# A nanobody against a DinI-like protein

The target was the DinI-like protein Z3305/ECs2939, from prophage CP-933V of Escherichia coli O157:H7. Its binding site was largely helical, with hydrophobic side chains set among charged ones.

Target sequence: MRVEICIAKEKITKMPNGAVDALKEELTRRISKRYDDVEVIVKATSNDGLSVTRTADKDSAKTFVQETLKDTWESADEWFVR

Starting nanobody: QVQLQESGGGLVQAGGSLRLSCAASERLSSFHAMGWYRQAPGKEREFVATILGRSLPYYADSVKGRFTISRDNAKNTVYLQMNSLKPEDTAVYYCAAERMENFRYIDYWGQGTQVTVSS

Predicted starting complex, target first:
């Protein structure tokens, strides 16, 4: 499973140092509880977005990843070292 | 739809304090980031402070140590405590919130509140 998270360049430059790398690690950890061979990629692009590829059931996987990402951001104080 | 309403702006002398409020029309937990931006005349809007998730604050270098962001989930309100105000803090302050909808990050903005710091 490949998960691509596109974050606008303007937003990335305003995030705390190391937040992107920490998000990638935490998402990989959470998604790996349900899916095998998980690769999470965070990209600085012109547009925000989420895509999920290399899985048999893209719709279910994409929904799970979106909910997982939402929960991961909501709990940032638990996994992001300041 | 989502509405953000700022209040608490005004005129204050340098060295003074103000507390801005931003009331959201939805639970704060539905957003993964909420915070404040400001725009002075003739300048681009700049980041001031945000709460990431439930309780992780971060600040622009220009306001660190002087401003404190906080939130009250029961009131669906985010606050910006501004201390040791300087004339350079004069701007329109905008509340902003972010969440993911339909696999895209969506930003919501308030109408802004004026803060004027006199010498």
């Amino acid at each position: 499973m490949r998960v691509e998270i596109c974050i606008a360049k303007e937003k990335i430059t305003k995030m705390p140092n190391g937040a992107v790398d920490a998000l990638k690690e935490e998402l990989t950890r959470r998604i790996s509880k349900r899916y095998d061979d998980v690769e999470v990629i965070v990209k600085a692009t012109s547009n925000d977005g989420l895509s999920v590829t290399r899985t048999a059931d893209k719709d279910s996987a994409k929904t799970f990843v979106q909910e997982t990402l939402k929960d991961t951001w909501e709990s940032a104080d638990e996994w992001f070292v300041r | 739809q989502v509405q953000l309403q700022e209040s608490g702006g005004g005129l204050v002398q340098a060295g003074g304090s103000l507390r801005l409020s931003c009331a959201a029309s939805e639970r704060l937990s539905s957003f993964h980031a909420m915070g404040w931006y400001r725009q002075a005349p003739g300048k681009e809007r700049e980041f001031v402070a945000t709460i990431l998730g439930r309780s992780l604050p971060y600040y622009a270098d220009s306001v660190k140590g002087r401003f404190t962001i906080s939130r009250d989930n029961a009131k669906n309100t985010v606050y910006l405590q501004m201390n040791s105000l300087k004339p350079e803090d004069t701007a329109v302050y905008y509340c902003a919130a972010e969440r993911m909808e339909n696999f895209r990050y969506i930003d919501y903005w308030g109408q802004g509140t004026q803060v004027t710091v006199s010498s």

All structures and outcomes here were model predictions, so experiments might show otherwise. Numbering ran sequentially along each chain, without an antibody scheme. Each round edited the parent, meaning the best nanobody so far.

## CDR3 and CDR2 beside the target's charges

Round 1 made E98M in CDR3. The binder's Glu98 had formed a salt bridge with target Lys11, but also lay near the like charge of target Asp48. As long as E98M was included, the nanobody was predicted to outbind the parent, and the edit was kept. Met98 still rested against Lys11, suggesting that relief from repulsion outweighed the lost bridge.

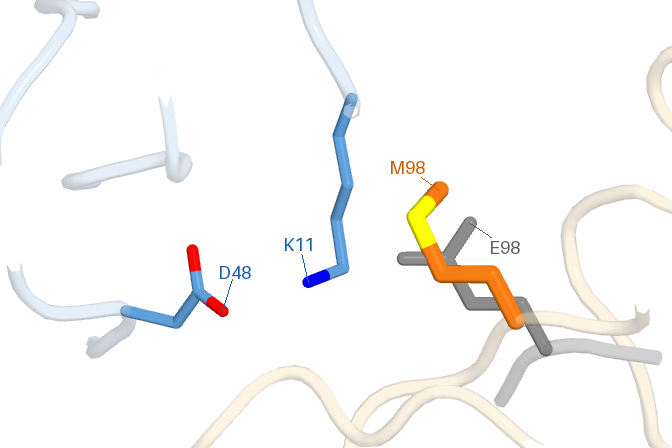
E98M beside target Lys11 and Asp48, with the old side chain gray, the new one orange and target residues blue. Dashes in these pictures mark polar contacts in a single prediction; some don't hold up in repeat predictions, and the text doesn't count them.

Round 2 made G53R in CDR2, where Gly53 had grazed target Trp73 and Glu74. Under this edit, the modelled interface became far weaker, and the parent stayed. No reliable pose emerged; perhaps arginine lacked room, or the loop needed glycine's flexibility.

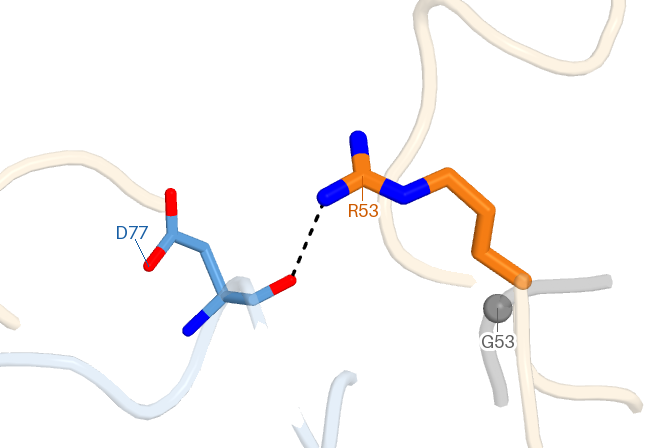
G53R near target Asp77, with the old binder laid onto the new pose.

Round 3 combined R54N+S55Y+F103D+D107E. In CDR2, Arg54 had shared a backbone hydrogen bond with target Glu74, and Ser55 had bonded to target Asp77. In CDR3, Phe103 had lain against target Leu50, Lys62 and Gln66, while Asp107 had paired with target Lys11. Once these edits were made, the predicted grip was far looser than the parent's, and they were dropped. The pose was unresolved. Putting a charge against Leu50 was one plausible cost, but no edit could be singled out.

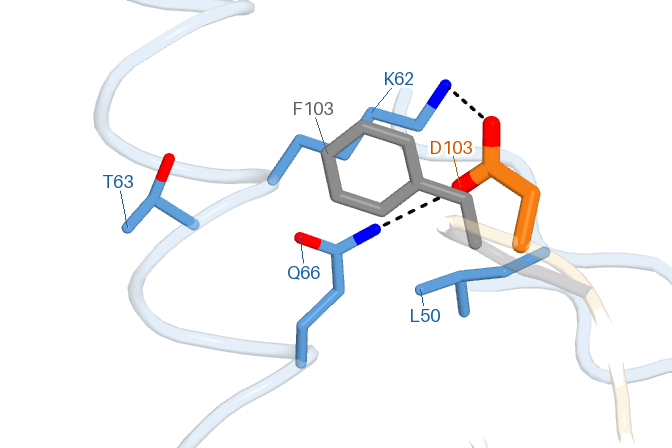
F103D among target Leu50, Lys62, Thr63 and Gln66.

## CDR2 around target Lys14, Met15 and Pro16

Round 4 made Y58I. The binder's Tyr58 had covered target Lys14, Met15 and Pro16 and hydrogen-bonded to the Lys14 backbone. With Y58I applied, predicted binding was maintained, and the parent stayed. Ile58 touched target Pro16 and Arg82, apparently a fair exchange for the ring's contacts.

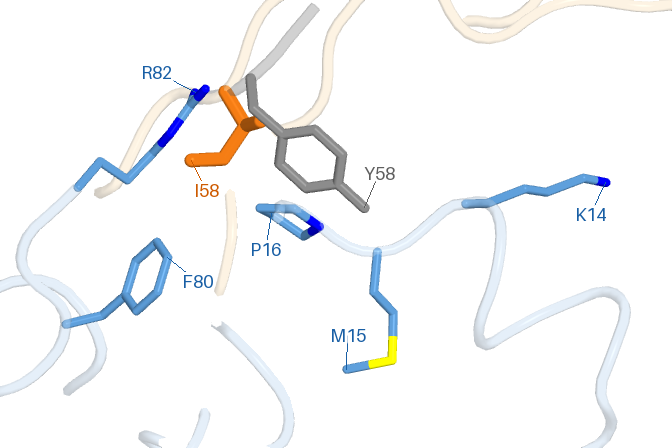
Y58I with target Lys14, Met15, Pro16, Phe80 and Arg82.

Round 5 replaced the same tyrosine, on the same patch, through Y58V. As long as valine was there, the nanobody was expected to underperform the parent, so Tyr58 remained. Val58 reached only target Pro16. Being one carbon smaller than isoleucine, it probably covered too little surface.

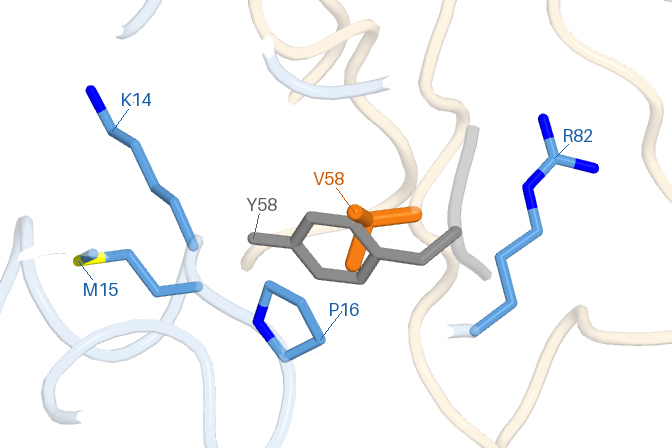
Y58V with target Lys14, Met15, Pro16 and Arg82.

Round 6 made L52W, where the binder's Leu52 had leaned on target Trp73. Under this edit, the computed interface became far stronger, and the design became the parent. Trp52 kept that contact, reached target Met15 and hydrogen-bonded to the backbone of target Lys14. The broad ring probably bridged the two sides of the site, outweighing hydrogen bonds lost elsewhere.

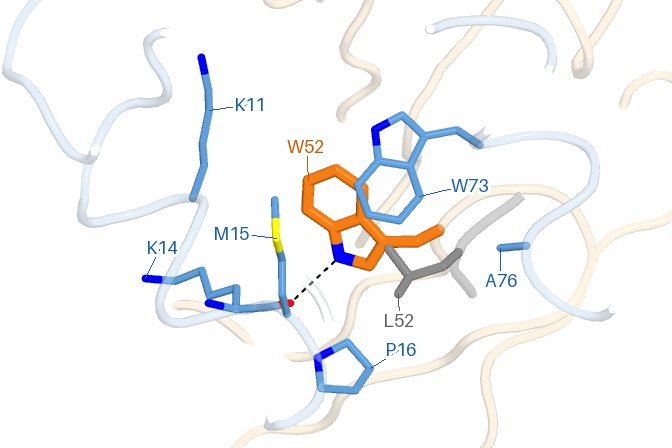
L52W among target residues including Lys14, Met15 and Trp73.

## The loops around target Gln66 to Glu74

Round 7 made H32F in CDR1, where His32 had nestled against target Leu69, Lys70 and Trp73. Once it was made, the nanobody was predicted to grip far more loosely, and the edit was set aside. No dependable pose showed why. The larger, nonpolar ring may have fitted poorly among this parent's side chains.

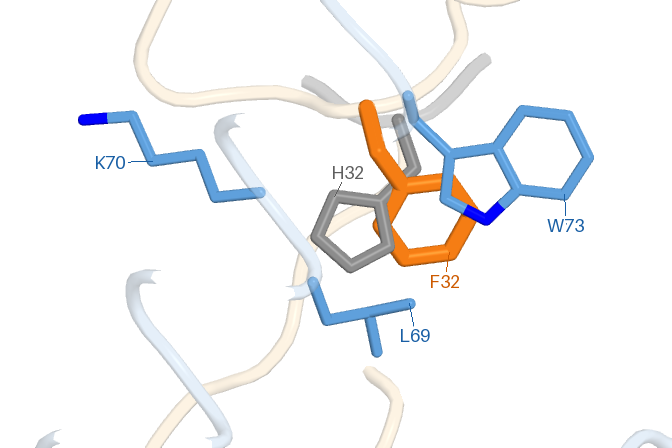
H32F beside target Leu69, Lys70 and Trp73.

Round 8 combined S29D+Y58D+M98L+Y105F across all three CDRs. Ser29 had touched target Glu74, Tyr58 the target's Lys14 to Pro16 stretch, Met98 target Lys11, and Tyr105 target Asp48. With these edits applied, predicted binding was greatly reduced, and the parent stood.

In a shifted pose, Asp29 had no steady partner, Asp58 formed a salt bridge with target Arg82, and Leu98 and Phe105 both reached target Trp73. The binder's His32 lost target Leu69. These mixed changes did not explain the size of the loss or identify its source.

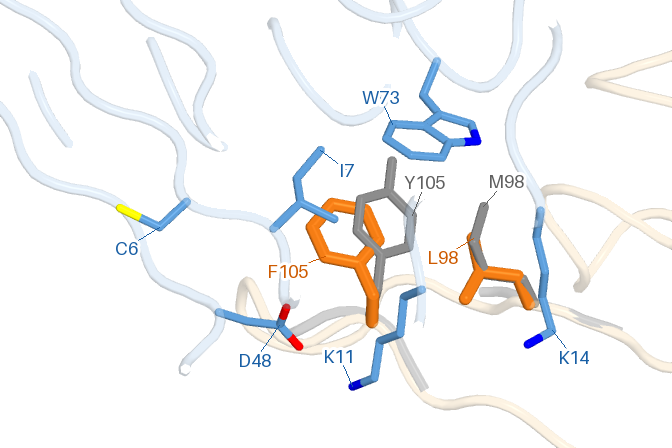
Y105F and M98L near target Ile7, Lys11, Lys14, Asp48 and Trp73, with the old binder laid onto the new pose.

Round 9 made M100Y in CDR3, where Met100 had lain against target Leu50, Gln66 and Leu69. The prediction was that, with M100Y included, the nanobody would probably underperform the parent, so Met100 stayed. The pose shifted, and Tyr100 gained target Lys70 and Trp73 but lost Leu50. A rigid ring may have been harder than flexible methionine for this parent to accommodate.

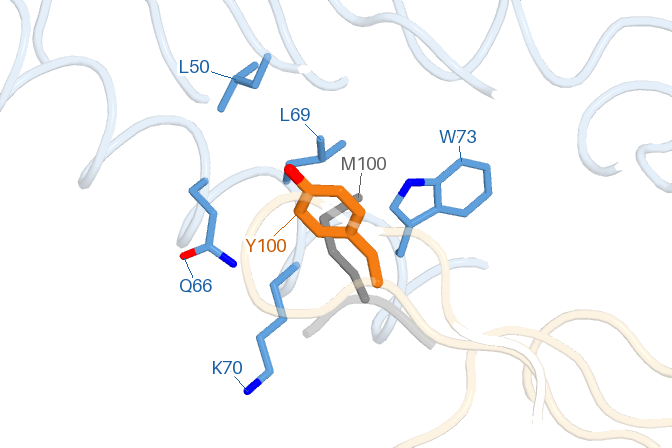
M100Y with target Leu50, Gln66, Leu69, Lys70 and Trp73, with the old binder laid onto the new pose.

Round 10 combined S29G+S55T+Y58D+Y105F. The binder's Ser55 had only brushed target Asp77 and Arg82, while Ser29, Tyr58 and Tyr105 had the partners described in round 8. Under these edits, the modelled interface became far weaker, and none was kept. No trustworthy pose emerged. Sharing Y58D+Y105F with round 8 made that pair suspect, though neither edit was tested alone.

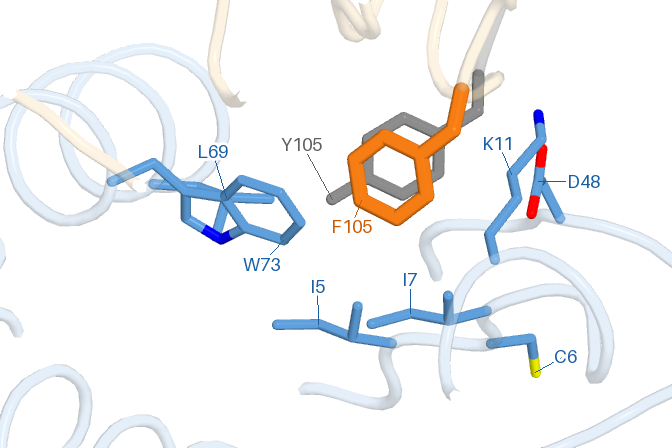
Y105F among target residues including Ile7, Lys11, Asp48 and Trp73.

Round 11 made M100F, again replacing the methionine that met target Leu50, Gln66 and Leu69. Once it was made, the expected grip was far looser, and the parent was retained. The pose was uncertain, but the outcome again suggested that a ring here suited this parent poorly.

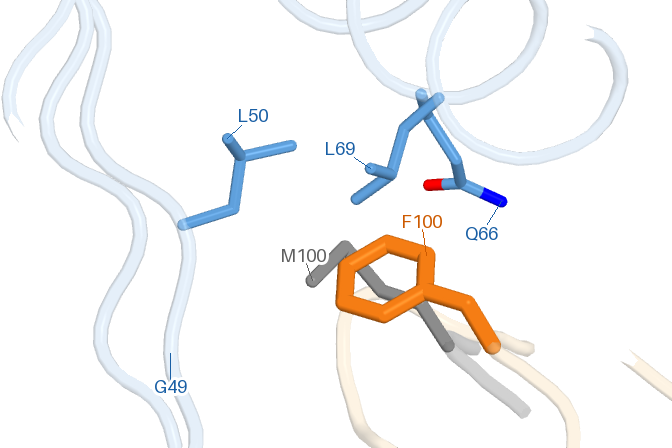
M100F beside target Gly49, Leu50, Gln66 and Leu69.

Round 12 made E101N in CDR3, where Glu101 had skimmed target Gln66. With E101N applied, computed binding was about unchanged, and the edit was not carried forward. Asn101 made the same glancing contact, so the position seemed to contribute little.

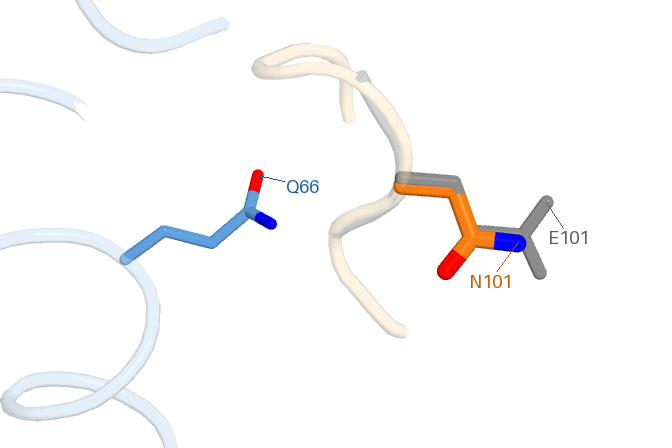
E101N beside target Gln66.

## CDR1 and its neighbours at target Trp73

Round 13 combined H32F+A33L+W52F+M100Y. His32 had contacted target Leu69, Lys70 and Trp73, while its CDR1 neighbour Ala33 had no steady partner. Trp52 had spanned target Met15 and Trp73, and Met100 had met target Leu50, Gln66 and Leu69. As long as all four edits were included, the nanobody was predicted to outbind the parent by a wide margin, and it became the new parent.

The pose shifted. Phe32 lay against target Met15 and Trp73, and Leu33 against target Lys14 and Met15. Phe52 settled among target Pro16, Ala19, Trp73, Ala76, Trp79 and Phe80, a hydrophobic pocket suited to a nonpolar ring. Tyr100 ran along target Gln66, Leu69, Lys70 and Trp73, while the binder's Arg54 and Ser55 gained hydrogen bonds to target Asp77.

Alone, H32F had been strongly unfavorable and M100Y probably unfavorable. The edits therefore seemed to depend on one another in the new pose, and none could take the credit separately.

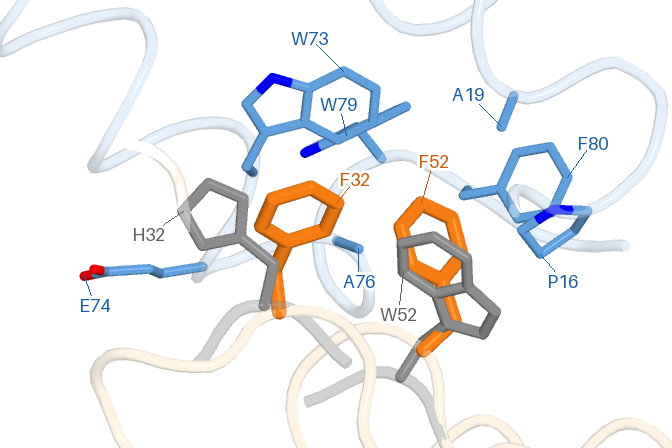
W52F and H32F near target Pro16, Ala19, Trp73, Ala76, Trp79 and Phe80, with the old binder laid onto the new pose.

Round 14 made F32Y, adding a hydroxyl to the ring that touched target Met15 and Trp73. Once it was made, the nanobody was expected to grip about as tightly as the parent, which stayed. Tyr32 kept both partners, although the binder's Leu33 lost its contacts. The ring seemed to matter more than the hydroxyl.

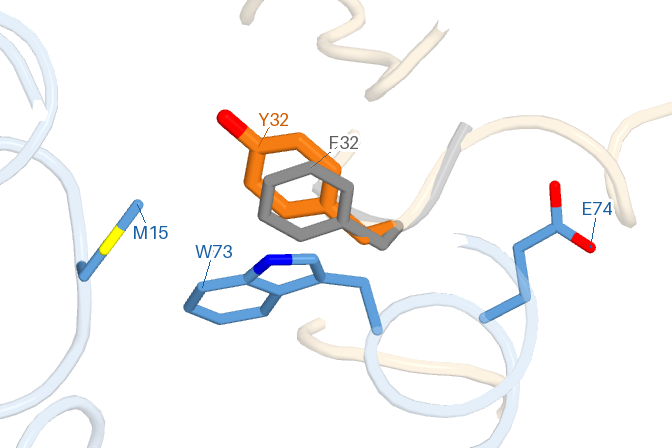
F32Y with target Met15, Trp73 and Glu74.

## The polar rim at target Asp48, Lys11 and Asp77

Round 15 made R104N in CDR3, where Arg104 had scarcely reached target Asp48. With R104N applied, predicted binding held steady, and Arg104 was retained. Asn104 was just as peripheral, suggesting that the positive charge had added little.

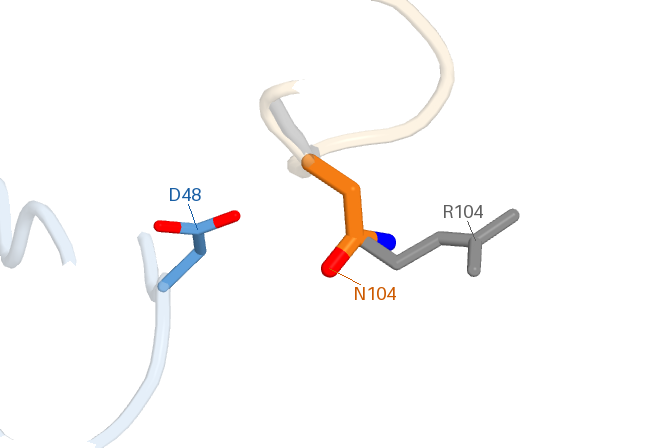
R104N beside target Asp48.

Round 16 made M98D, where the binder's Met98 had rested along target Lys11 and Lys14. Under this edit, the computed interface became far weaker, and methionine stayed. Asp98 touched only Lys11, without a salt bridge. Together with round 1, this suggested that the position favored nonpolar contact with the lysines' carbon chains over an acid near their charges.

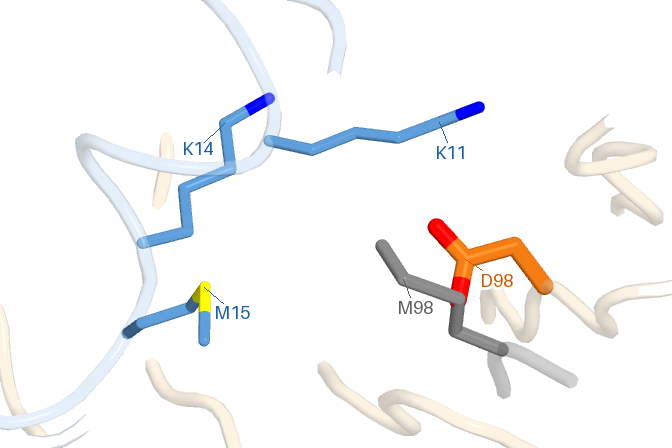
M98D with target Lys11, Lys14 and Met15.

Round 17 made S55T in CDR2, where Ser55 had held target Asp77 through backbone and side-chain hydrogen bonds. As long as S55T was included, predicted binding tracked the parent closely, and serine was kept. Thr55 bonded in the same way, presumably because it preserved the hydroxyl.

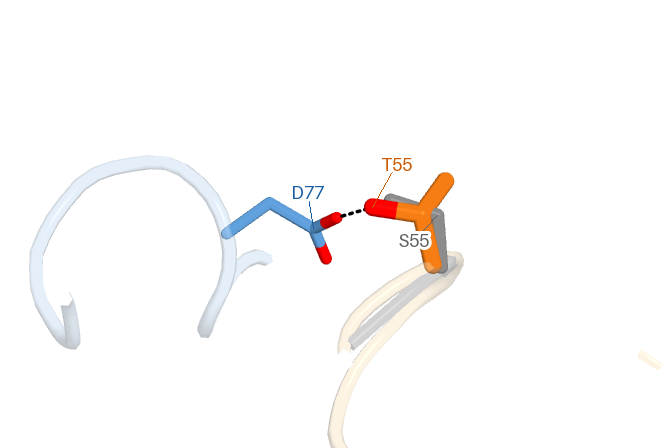
S55T beside target Asp77.

## The whole interface

The best design came from round 13 and carried H32F+A33L+L52F+E98M+M100Y relative to the start. It was predicted to bind far better than the starting nanobody, with a confidently modelled interface.

Final nanobody: QVQLQESGGGLVQAGGSLRLSCAASERLSSFFLMGWYRQAPGKEREFVATIFGRSLPYYADSVKGRFTISRDNAKNTVYLQMNSLKPEDTAVYYCAAMRYENFRYIDYWGQGTQVTVSS

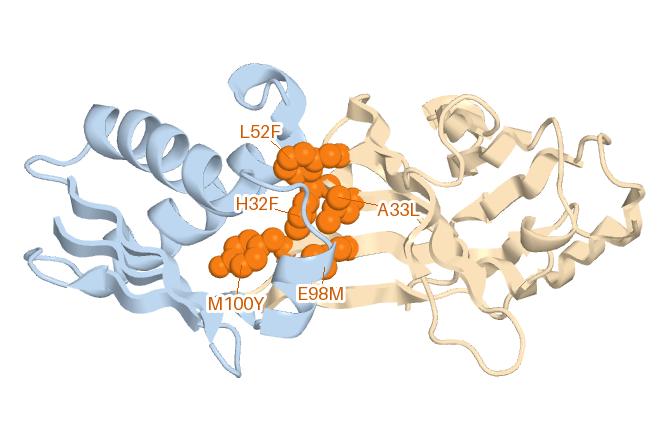
The final complex, with the target pale blue, the binder pale orange and side chains that differ from the start as orange spheres.

The predictions favored a hydrophobic centre over target Met15 and Trp73. On the binder, that meant an aromatic ring at 52, phenylalanine or tyrosine at 32, leucine at 33 and tyrosine at 100. These were favored as a set with Phe52, whereas rings introduced singly at 32 or 100 were not.

Around that centre, the predictions favored methionine at 98 against target Lys11 and Lys14, and tyrosine or isoleucine at 58 by target Pro16. Serine or threonine at 55 supplied a hydroxyl for target Asp77. The binder's Phe103 and Tyr105 made broad contacts, though neither was tested alone, while positions 101 and 104 tolerated asparagine. The models argued against an acid at 98, arginine in place of Gly53 and valine at 58.